Mutating a nanobody against a Parcubacteria deaminase-domain protein

The target is a CMP/dCMP-type deaminase domain-containing protein from an unclassified member of the Parcubacteria group: MNKNRTARDFVIDIASRSPCRIRVAAVLSDNHGIFSWGWNHPAPDGSGVHAEEHAISRANRRRLKGSRLTVFGARRKNEAPVTARPCKDFCLLLALKYGIAVIEYGTKSGTWIVEKLGYVRAR

The starting nanobody is: QVQLVESGGGPVEAGGSLRLSCAASGRTSSIVLMAWFRQAPGKEREFLSVLKWSDGTTSIADSVKGRFTMSRDPAKITVYLQMNGLKPEDTAVYYCAALRPLPTGSPLEREYKVDWGQGTQVTVSS

Computed backbone of the complex, before any changes:
């Protein structure tokens, strides 16, 4: 059984679970593998839930520090990739809050942008 | 190359209030986020709040929601933590952090640095 499925492959697969016009999914991983995932959706009260928030809310909080957050988006209409640009401030805010070390997201051209946070002298 | 100086800590009685300040100096024009953390003896550093520099919006940890408020003075590159209804369990060293982008040579890779202050002690007596 091969278990070399990457967070990038997994996040693309799960984006189809989103009911939104722009489907967004997020995956959390570390050196031991993928440990949480989520997708954007409306909450029962009608408010929107970001894919990143959904993935974090389901995560083992002890694994978030030093983790990698992988985000992918596509249009529901034709499944065309979009630049899944998490609002720069939103994802950076979440990364700082939870100690996430790396954020990466897919682009409409099929490339990935990687954002690394350096928590130097973090004592 | 950002220096952060926290101030405003000290002893306070339970139920009291303190206002912490964190002044940033150096290469401050690129700061995108500023945040407050605390660390009690023997515990891991705990996130308290973060402020987005561009518009001043904040997010605050559930554990202190309703008691602590973060704000800024954009003219001084300074953030504040207003702490009300203080409890003995709030006793900790309080740290300020700033996040800024680093120059890169690649449009596909972006790096950010988190700078920390030295901390200010808050001690809440019962």
């Amino acid at each position: 059984m091969n278990k070399n499925r990457t967070a990038r492959d997994f996040v693309i697969d799960i984006a189809s679970r989103s009911p939104c016009r722009i489907r967004v999914a997020a995956v959390l991983s570390d050196n031991h593998g993928i440990f949480s995932w989520g997708w954007n959706h409306p909450a029962p009260d009608g408010s929107g839930v970001h894919a990143e928030e959904h993935a974090i809310s389901r995560a083992n909080r002890r694994r978030l520090k030093g983790s990698r957050l992988t985000v992918f988006g596509a249009r529901r209409k034709n499944e065309a990739p979009v630049t899944a640009r998490p609002c720069k401030d939103f994802c950076l805010l979440l990364a700082l809050k939870y100690g996430i070390a790396v954020i990466e997201y897919g682009t409409k051209s099929g490339t990935w942008i990687v954002e690394k946070l350096g928590y130097v002298r973090a004592r | 190359q950002v220096q952060l100086v926290e101030s405003g800590g000290g002893p306070v009685e339970a139920g009291g209030s303190l206002r912490l300040s964190c002044a940033a100096s150096g290469r401050t024009s690129s700061i995108v986020l500023m945040a407050w953390f605390r660390q009690a003896p023997g515990k891991e550093r705990e996130f308290l709040s973060v402020l987005k520099w561009s518009d001043g919006t904040t997010s605050i940890a559930d554990s202190v929601k309703g008691r602590f408020t973060m704000s800024r003075d954009p003219a001084k590159i300074t953030v504040y933590l207003q702490m009300n209804g203080l409890k003995p369990e709030d006793t900790a060293v309080y740290y300020c952090a700033a996040l800024r982008p680093l120059p890169t040579g690649s449009p596909l890779e972006r790096e950010y640095k988190v700078d920390w202050g030295q901390g200010t002690q808050v001690t809440v007596s019962s």

Numbering runs sequentially along each chain and follows no antibody scheme. All structures and changes in binding here come from computation, not experiment.

The site has two parts. A target helix presents Leu92, Leu93, Leu96 and Lys97 to the binder's Leu33, Phe37, Phe47, Val50 and Ser59, while target Asp89 forms a salt bridge with binder Lys52. Beside the helix, target Val114, Lys116 and Gly118 lie along a strand that pairs with the backbone of CDR3. There, binder Arg110 forms a salt bridge with target Glu115, and binder Tyr112 rests against target Leu92, Glu115 and Leu117. Each variant is compared with its parent, the best design so far.

S54G/Y112W decreases predicted affinity. Binder position 54, in CDR2, makes no lasting contact as either residue. The tryptophan keeps the tyrosine's packing partners and backbone bonds and adds a hydrogen bond to target Glu115, so the contacts do not explain the loss, and either mutation could be responsible.

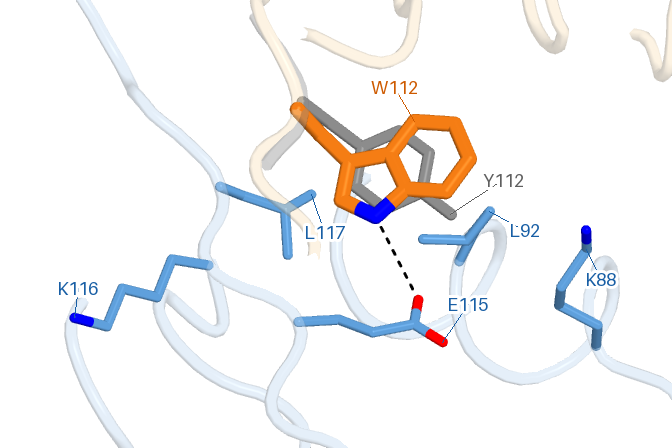
Y112W is shown with the old side chain gray, the new one orange, and target residues including Leu92, Glu115 and Leu117 blue. Each close-up shows one of several predicted models, with close polar atoms joined by dashes; only those that persist from model to model count as bonds in the text.

Y112R brings a large predicted loss, and the complex can no longer be modelled reliably. Arginine might in principle pair with target Glu115, but a flexible, charged chain is probably a poor substitute for a ring lying against target Leu92 and Leu117.

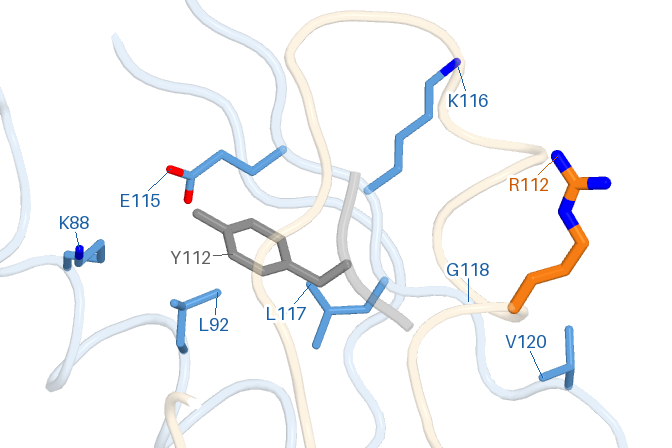
Y112R is overlaid on the parent's pose near target Leu92, Glu115 and Leu117.

With S59W/V114M, predicted affinity decreases. Binder Trp59 in CDR2 meets target Leu93 as the serine did. In CDR3, Met114 still touches target Leu96 but gives up the valine's contact with Tyr119 and its backbone bond to Gly118. Packing along the helix also shifts, suggesting that one or both larger side chains disturb the fit.

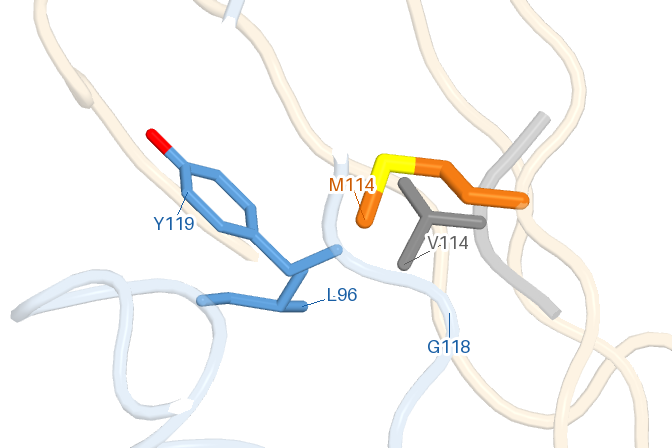
V114M is shown with target Leu96, Gly118 and Tyr119.

I31L/S106D/E109T/K113Y leaves predicted affinity about the same and is not kept. Binder positions 31 and 106 stay off the interface, and 109 only grazes it. Tyr113 settles against target Gly118, binder Glu111 reaches target Lys116, and binder Val114 adds a backbone bond to target Val120. Tyr112, however, loses target Leu117, which may offset these additions.

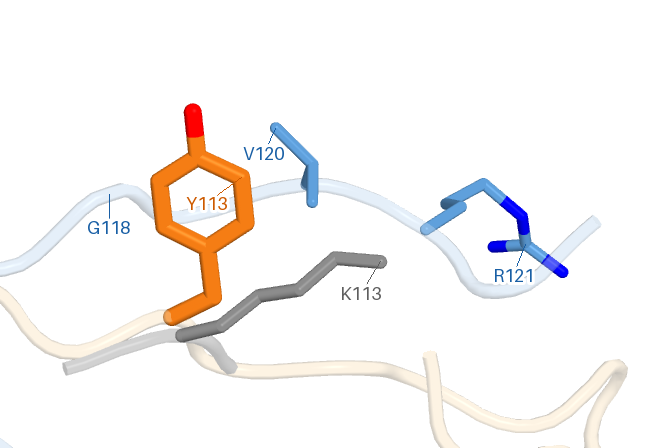
K113Y is shown beside target Gly118, Val120 and Arg121.

L33W/K52T/L108M/R110M sharply decreases predicted affinity, leaving no trustworthy model of the complex. Both parts of the interface are altered. At the helix, binder Leu33 had touched three leucines and Lys52 had paired with Asp89. At the strand, where Leu108 supplied a backbone bond, Met110 cannot reproduce the arginine's salt bridge to target Glu115 and is unlikely to keep its hydrogen bond to Tyr105. No single mutation can be blamed.

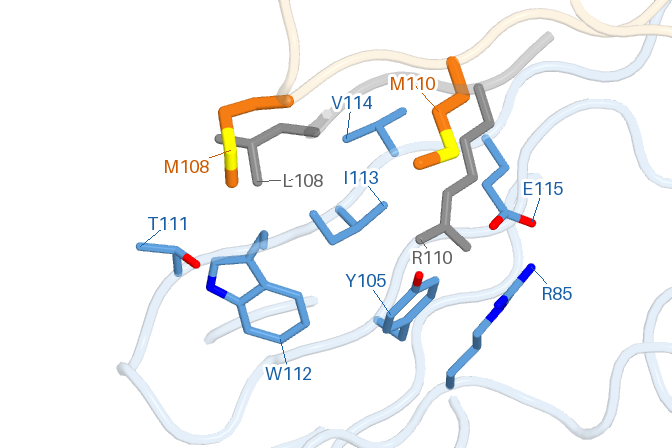
R110M and L108M are shown with target Arg85, Tyr105, Ile113 and Glu115.

V50R/P107I/Y112N/K113V gives a large predicted loss, and the binder's placement becomes uncertain. Its Pro107 and Lys113 were peripheral, whereas Val50 lay against target Leu93. Putting a charge there and removing the ring at 112 are the likelier causes, though their effects are not separated.

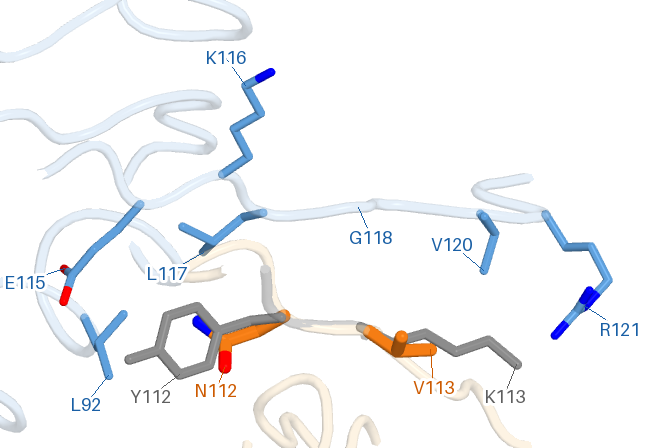
Y112N and K113V are superimposed on the parent's pose near target Leu92, Leu117 and Val120.

Y112V decreases predicted affinity steeply, again without a dependable bound structure. Valine is hydrophobic and suits a strand, so those properties seem insufficient here. It is probably too short to reach both target Leu92 on the helix and Leu117 on the strand.

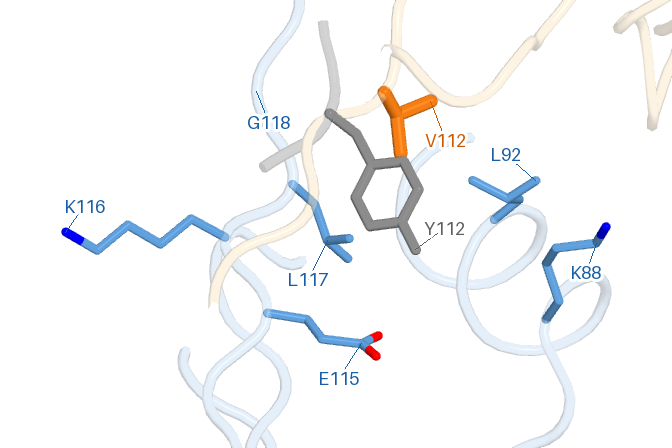
Y112V is shown with target Leu92, Glu115 and Leu117.

L108D causes a large predicted loss. This CDR3 position keeps its backbone bond to target Val114, and binder Glu109 gains a salt bridge to target Lys116, while binder Leu33 loses target Leu93. These changes hardly account for the size of the effect. One possibility is that the carboxylate pays for shedding water without finding a partner.

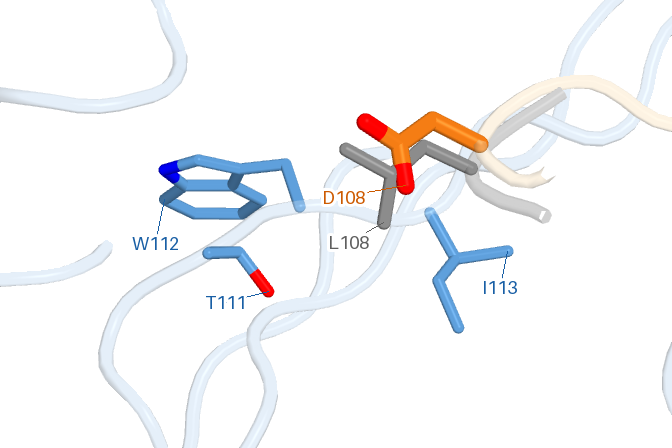
L108D is shown next to target Thr111, Trp112 and Ile113.

L108Y/K113S increases predicted affinity and becomes the parent. Tyr108 retains the backbone bond and lays its side chain against target Thr111, a contact the leucine lacked. Ser113, like the lysine, only brushes target Gly118 and Val120. The added packing is a plausible explanation, but the serine may contribute too.

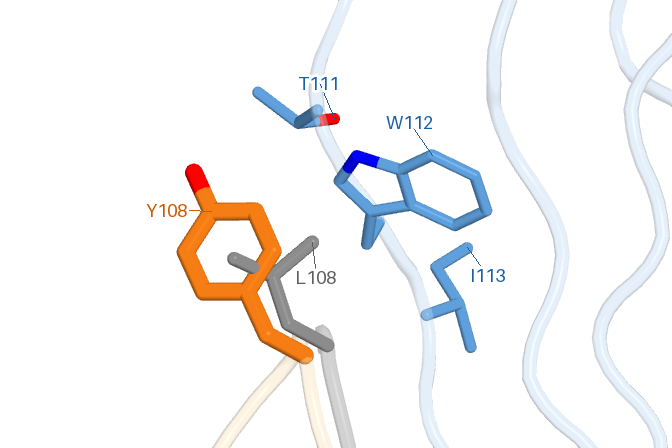
L108Y is shown next to target Thr111, Trp112 and Ile113.

For L33I/Y108W/E111W/Y112Q, the predicted loss is large and no binding mode emerges clearly. In this parent, Tyr112 also hydrogen-bonds to target Glu115. Glutamine might do the same, but offers no ring to the target leucines. That fits the earlier results at 112, although the branched residue at 33 and the two bulky tryptophans could also matter.

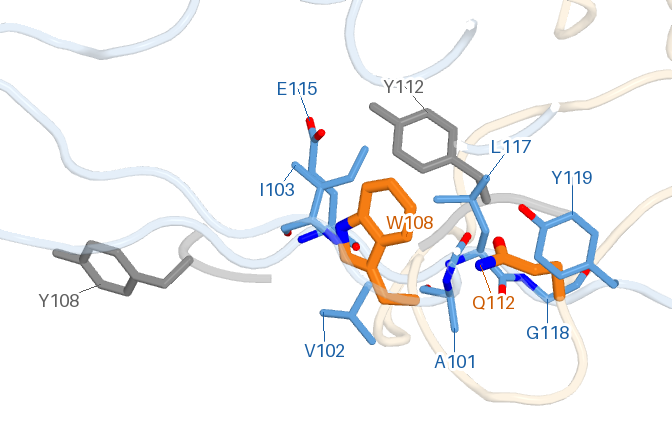
Y108W and Y112Q are overlaid on the parent's pose, with target Ile103, Glu115, Leu117 and Tyr119 among the residues drawn.

E109V makes essentially no difference to predicted affinity, so the parent stays. Its Glu109 forms a salt bridge with target Lys116, and valine instead packs against that lysine. Lysine has a long hydrocarbon stem beneath its charge, and the two ways of engaging it appear roughly equivalent.

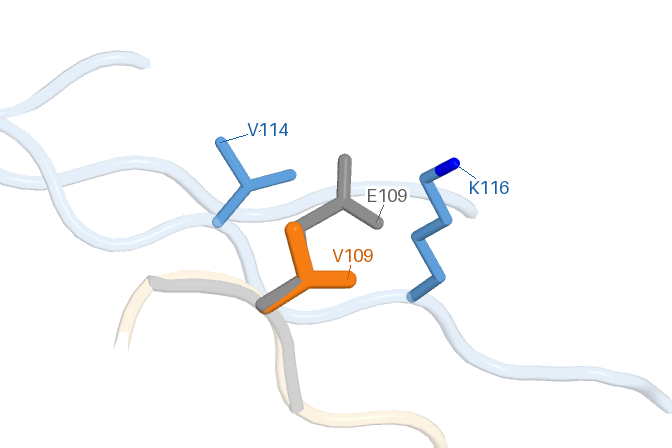
E109V is shown with target Val114 and Lys116.

S29G/T57S/P101R/E109V yields a predicted gain, and all four mutations are carried forward. Val109 makes the same exchange that was neutral alone, pointing to the other mutations or to the combination. Yet binder positions 29 in CDR1 and 57 in CDR2 have no persistent contact, and both the new Arg101 and Arg110 now lie near the like charge of target Lys88. The contacts leave this gain unexplained.

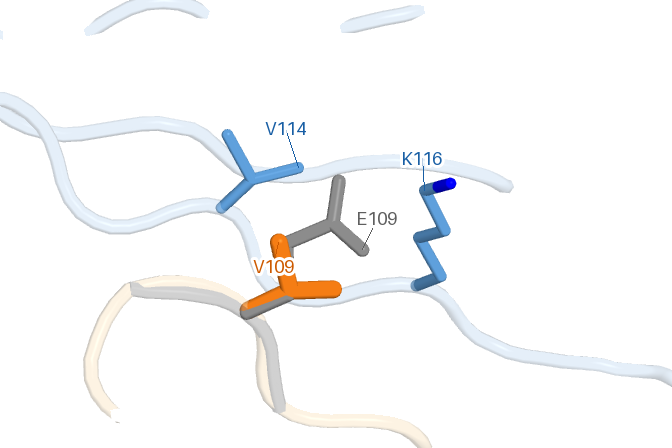
E109V is shown in the four-mutation variant, beside target Val114 and Lys116.

With L33K, predicted affinity decreases greatly. This CDR1 residue abandons target Leu92, Leu93 and Leu96 for a salt bridge with Asp89. Binder Lys52 loses its own bridge to that aspartate, and Phe47 loses target Lys97. The binder thus appears to sacrifice hydrophobic packing merely to swap one ion pair for another.

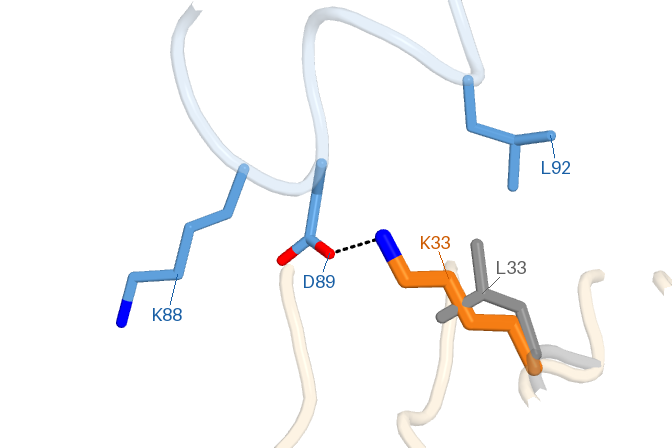
L33K is shown near target Lys88, Asp89 and Leu92, with the parent superimposed on the new pose.

S113Y produces a large predicted loss, and the variant cannot be placed reliably on the target. The serine hardly touched target Gly118 and Val120, so its contacts offer no explanation. Tyrosine was tolerated here in an earlier combination, which suggests that its effect depends on the surrounding binder sequence.

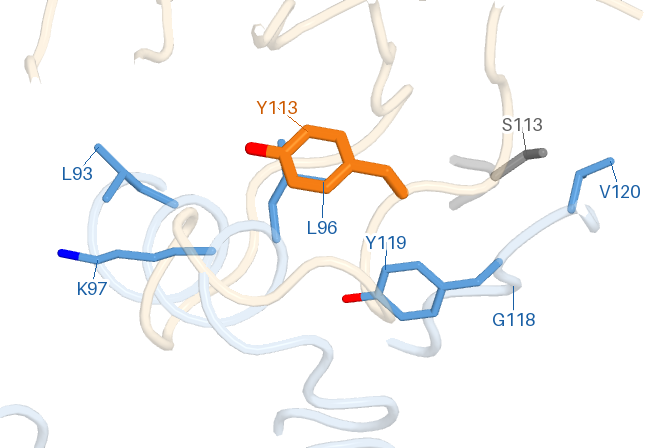
S113Y is overlaid on the parent's pose, with target Leu96, Gly118, Tyr119 and Val120.

E111Y increases predicted affinity and is kept. The glutamate only skimmed target Lys116, whereas the tyrosine packs against it, plausibly because a flat ring suits the lysine's stem and charged tip. Binder Arg101 and Arg110 are also no longer close to target Lys88, which may ease repulsion.

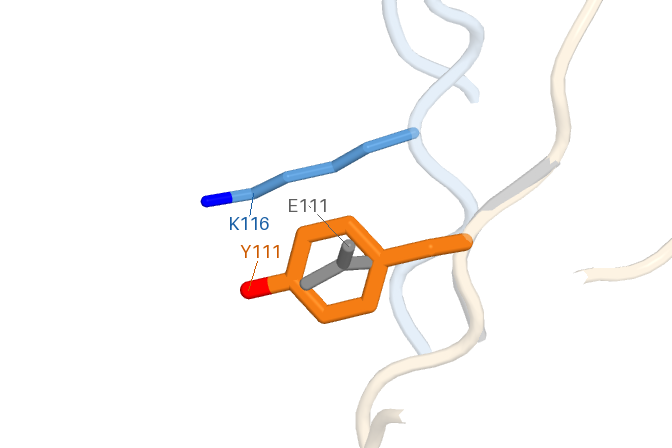
E111Y is shown with target Lys116.

V32A/Y108R/Y111H/S113E results in a predicted loss. Binder Arg108 and His111 still meet target Thr111 and Lys116, respectively, and Glu113 gains contact with target Val120. Ala32 lacks the valine's glancing contact with the helix, and binder Leu99 loses target Leu96. The replacements may pack less well than the two tyrosines, but the individual effects are unresolved.

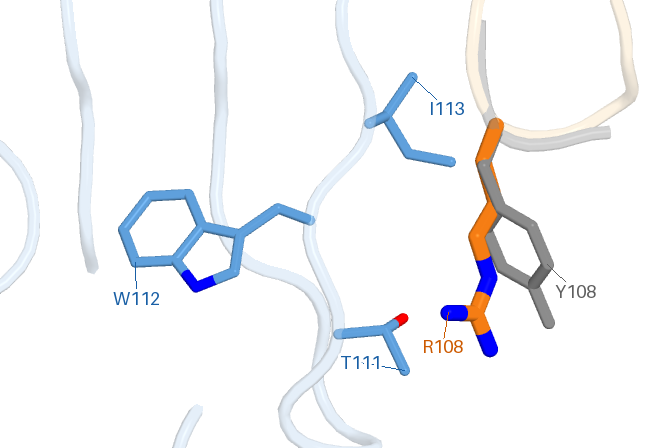
Y108R is shown next to target Thr111, Trp112 and Ile113.

The best design overall carries S29G/T57S/P101R/L108Y/E109V/E111Y/K113S, with a confidently modelled interface and a large predicted gain over the start.

Its sequence is: QVQLVESGGGPVEAGGSLRLSCAASGRTGSIVLMAWFRQAPGKEREFLSVLKWSDGSTSIADSVKGRFTMSRDPAKITVYLQMNGLKPEDTAVYYCAALRRLPTGSPYVRYYSVDWGQGTQVTVSS

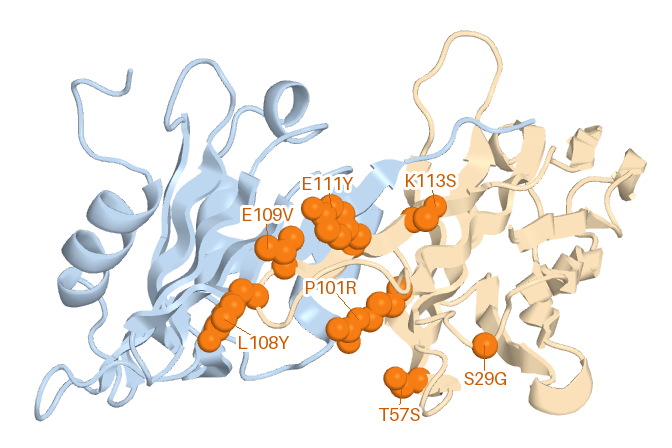
The final complex is shown with the target pale blue, the binder pale orange, and side chains that differ from the start as orange spheres.

The predictions favor a binder that pairs CDR3 with the target strand, through the backbone of binder positions 108, 110, 112 and 114, while covering the helix leucines with hydrophobic side chains such as Leu33, Phe37, Val50 and Leu99. Binder Tyr112 links the two surfaces, and every variant replacing it fares worse. Along the strand, the favored design has tyrosine at 111 against target Lys116 and, on less direct evidence, tyrosine at 108 against Thr111, arginine at 110 against Glu115, and valine at 114 against Leu96 and Tyr119. Binder position 109 accepts glutamate or valine. The predictions argue against lysine at 33, aspartate at 108, loss of the ring at 112 and, in the later sequence, tyrosine at 113. They also suggest that a new salt bridge is poor compensation for lost packing on the helix.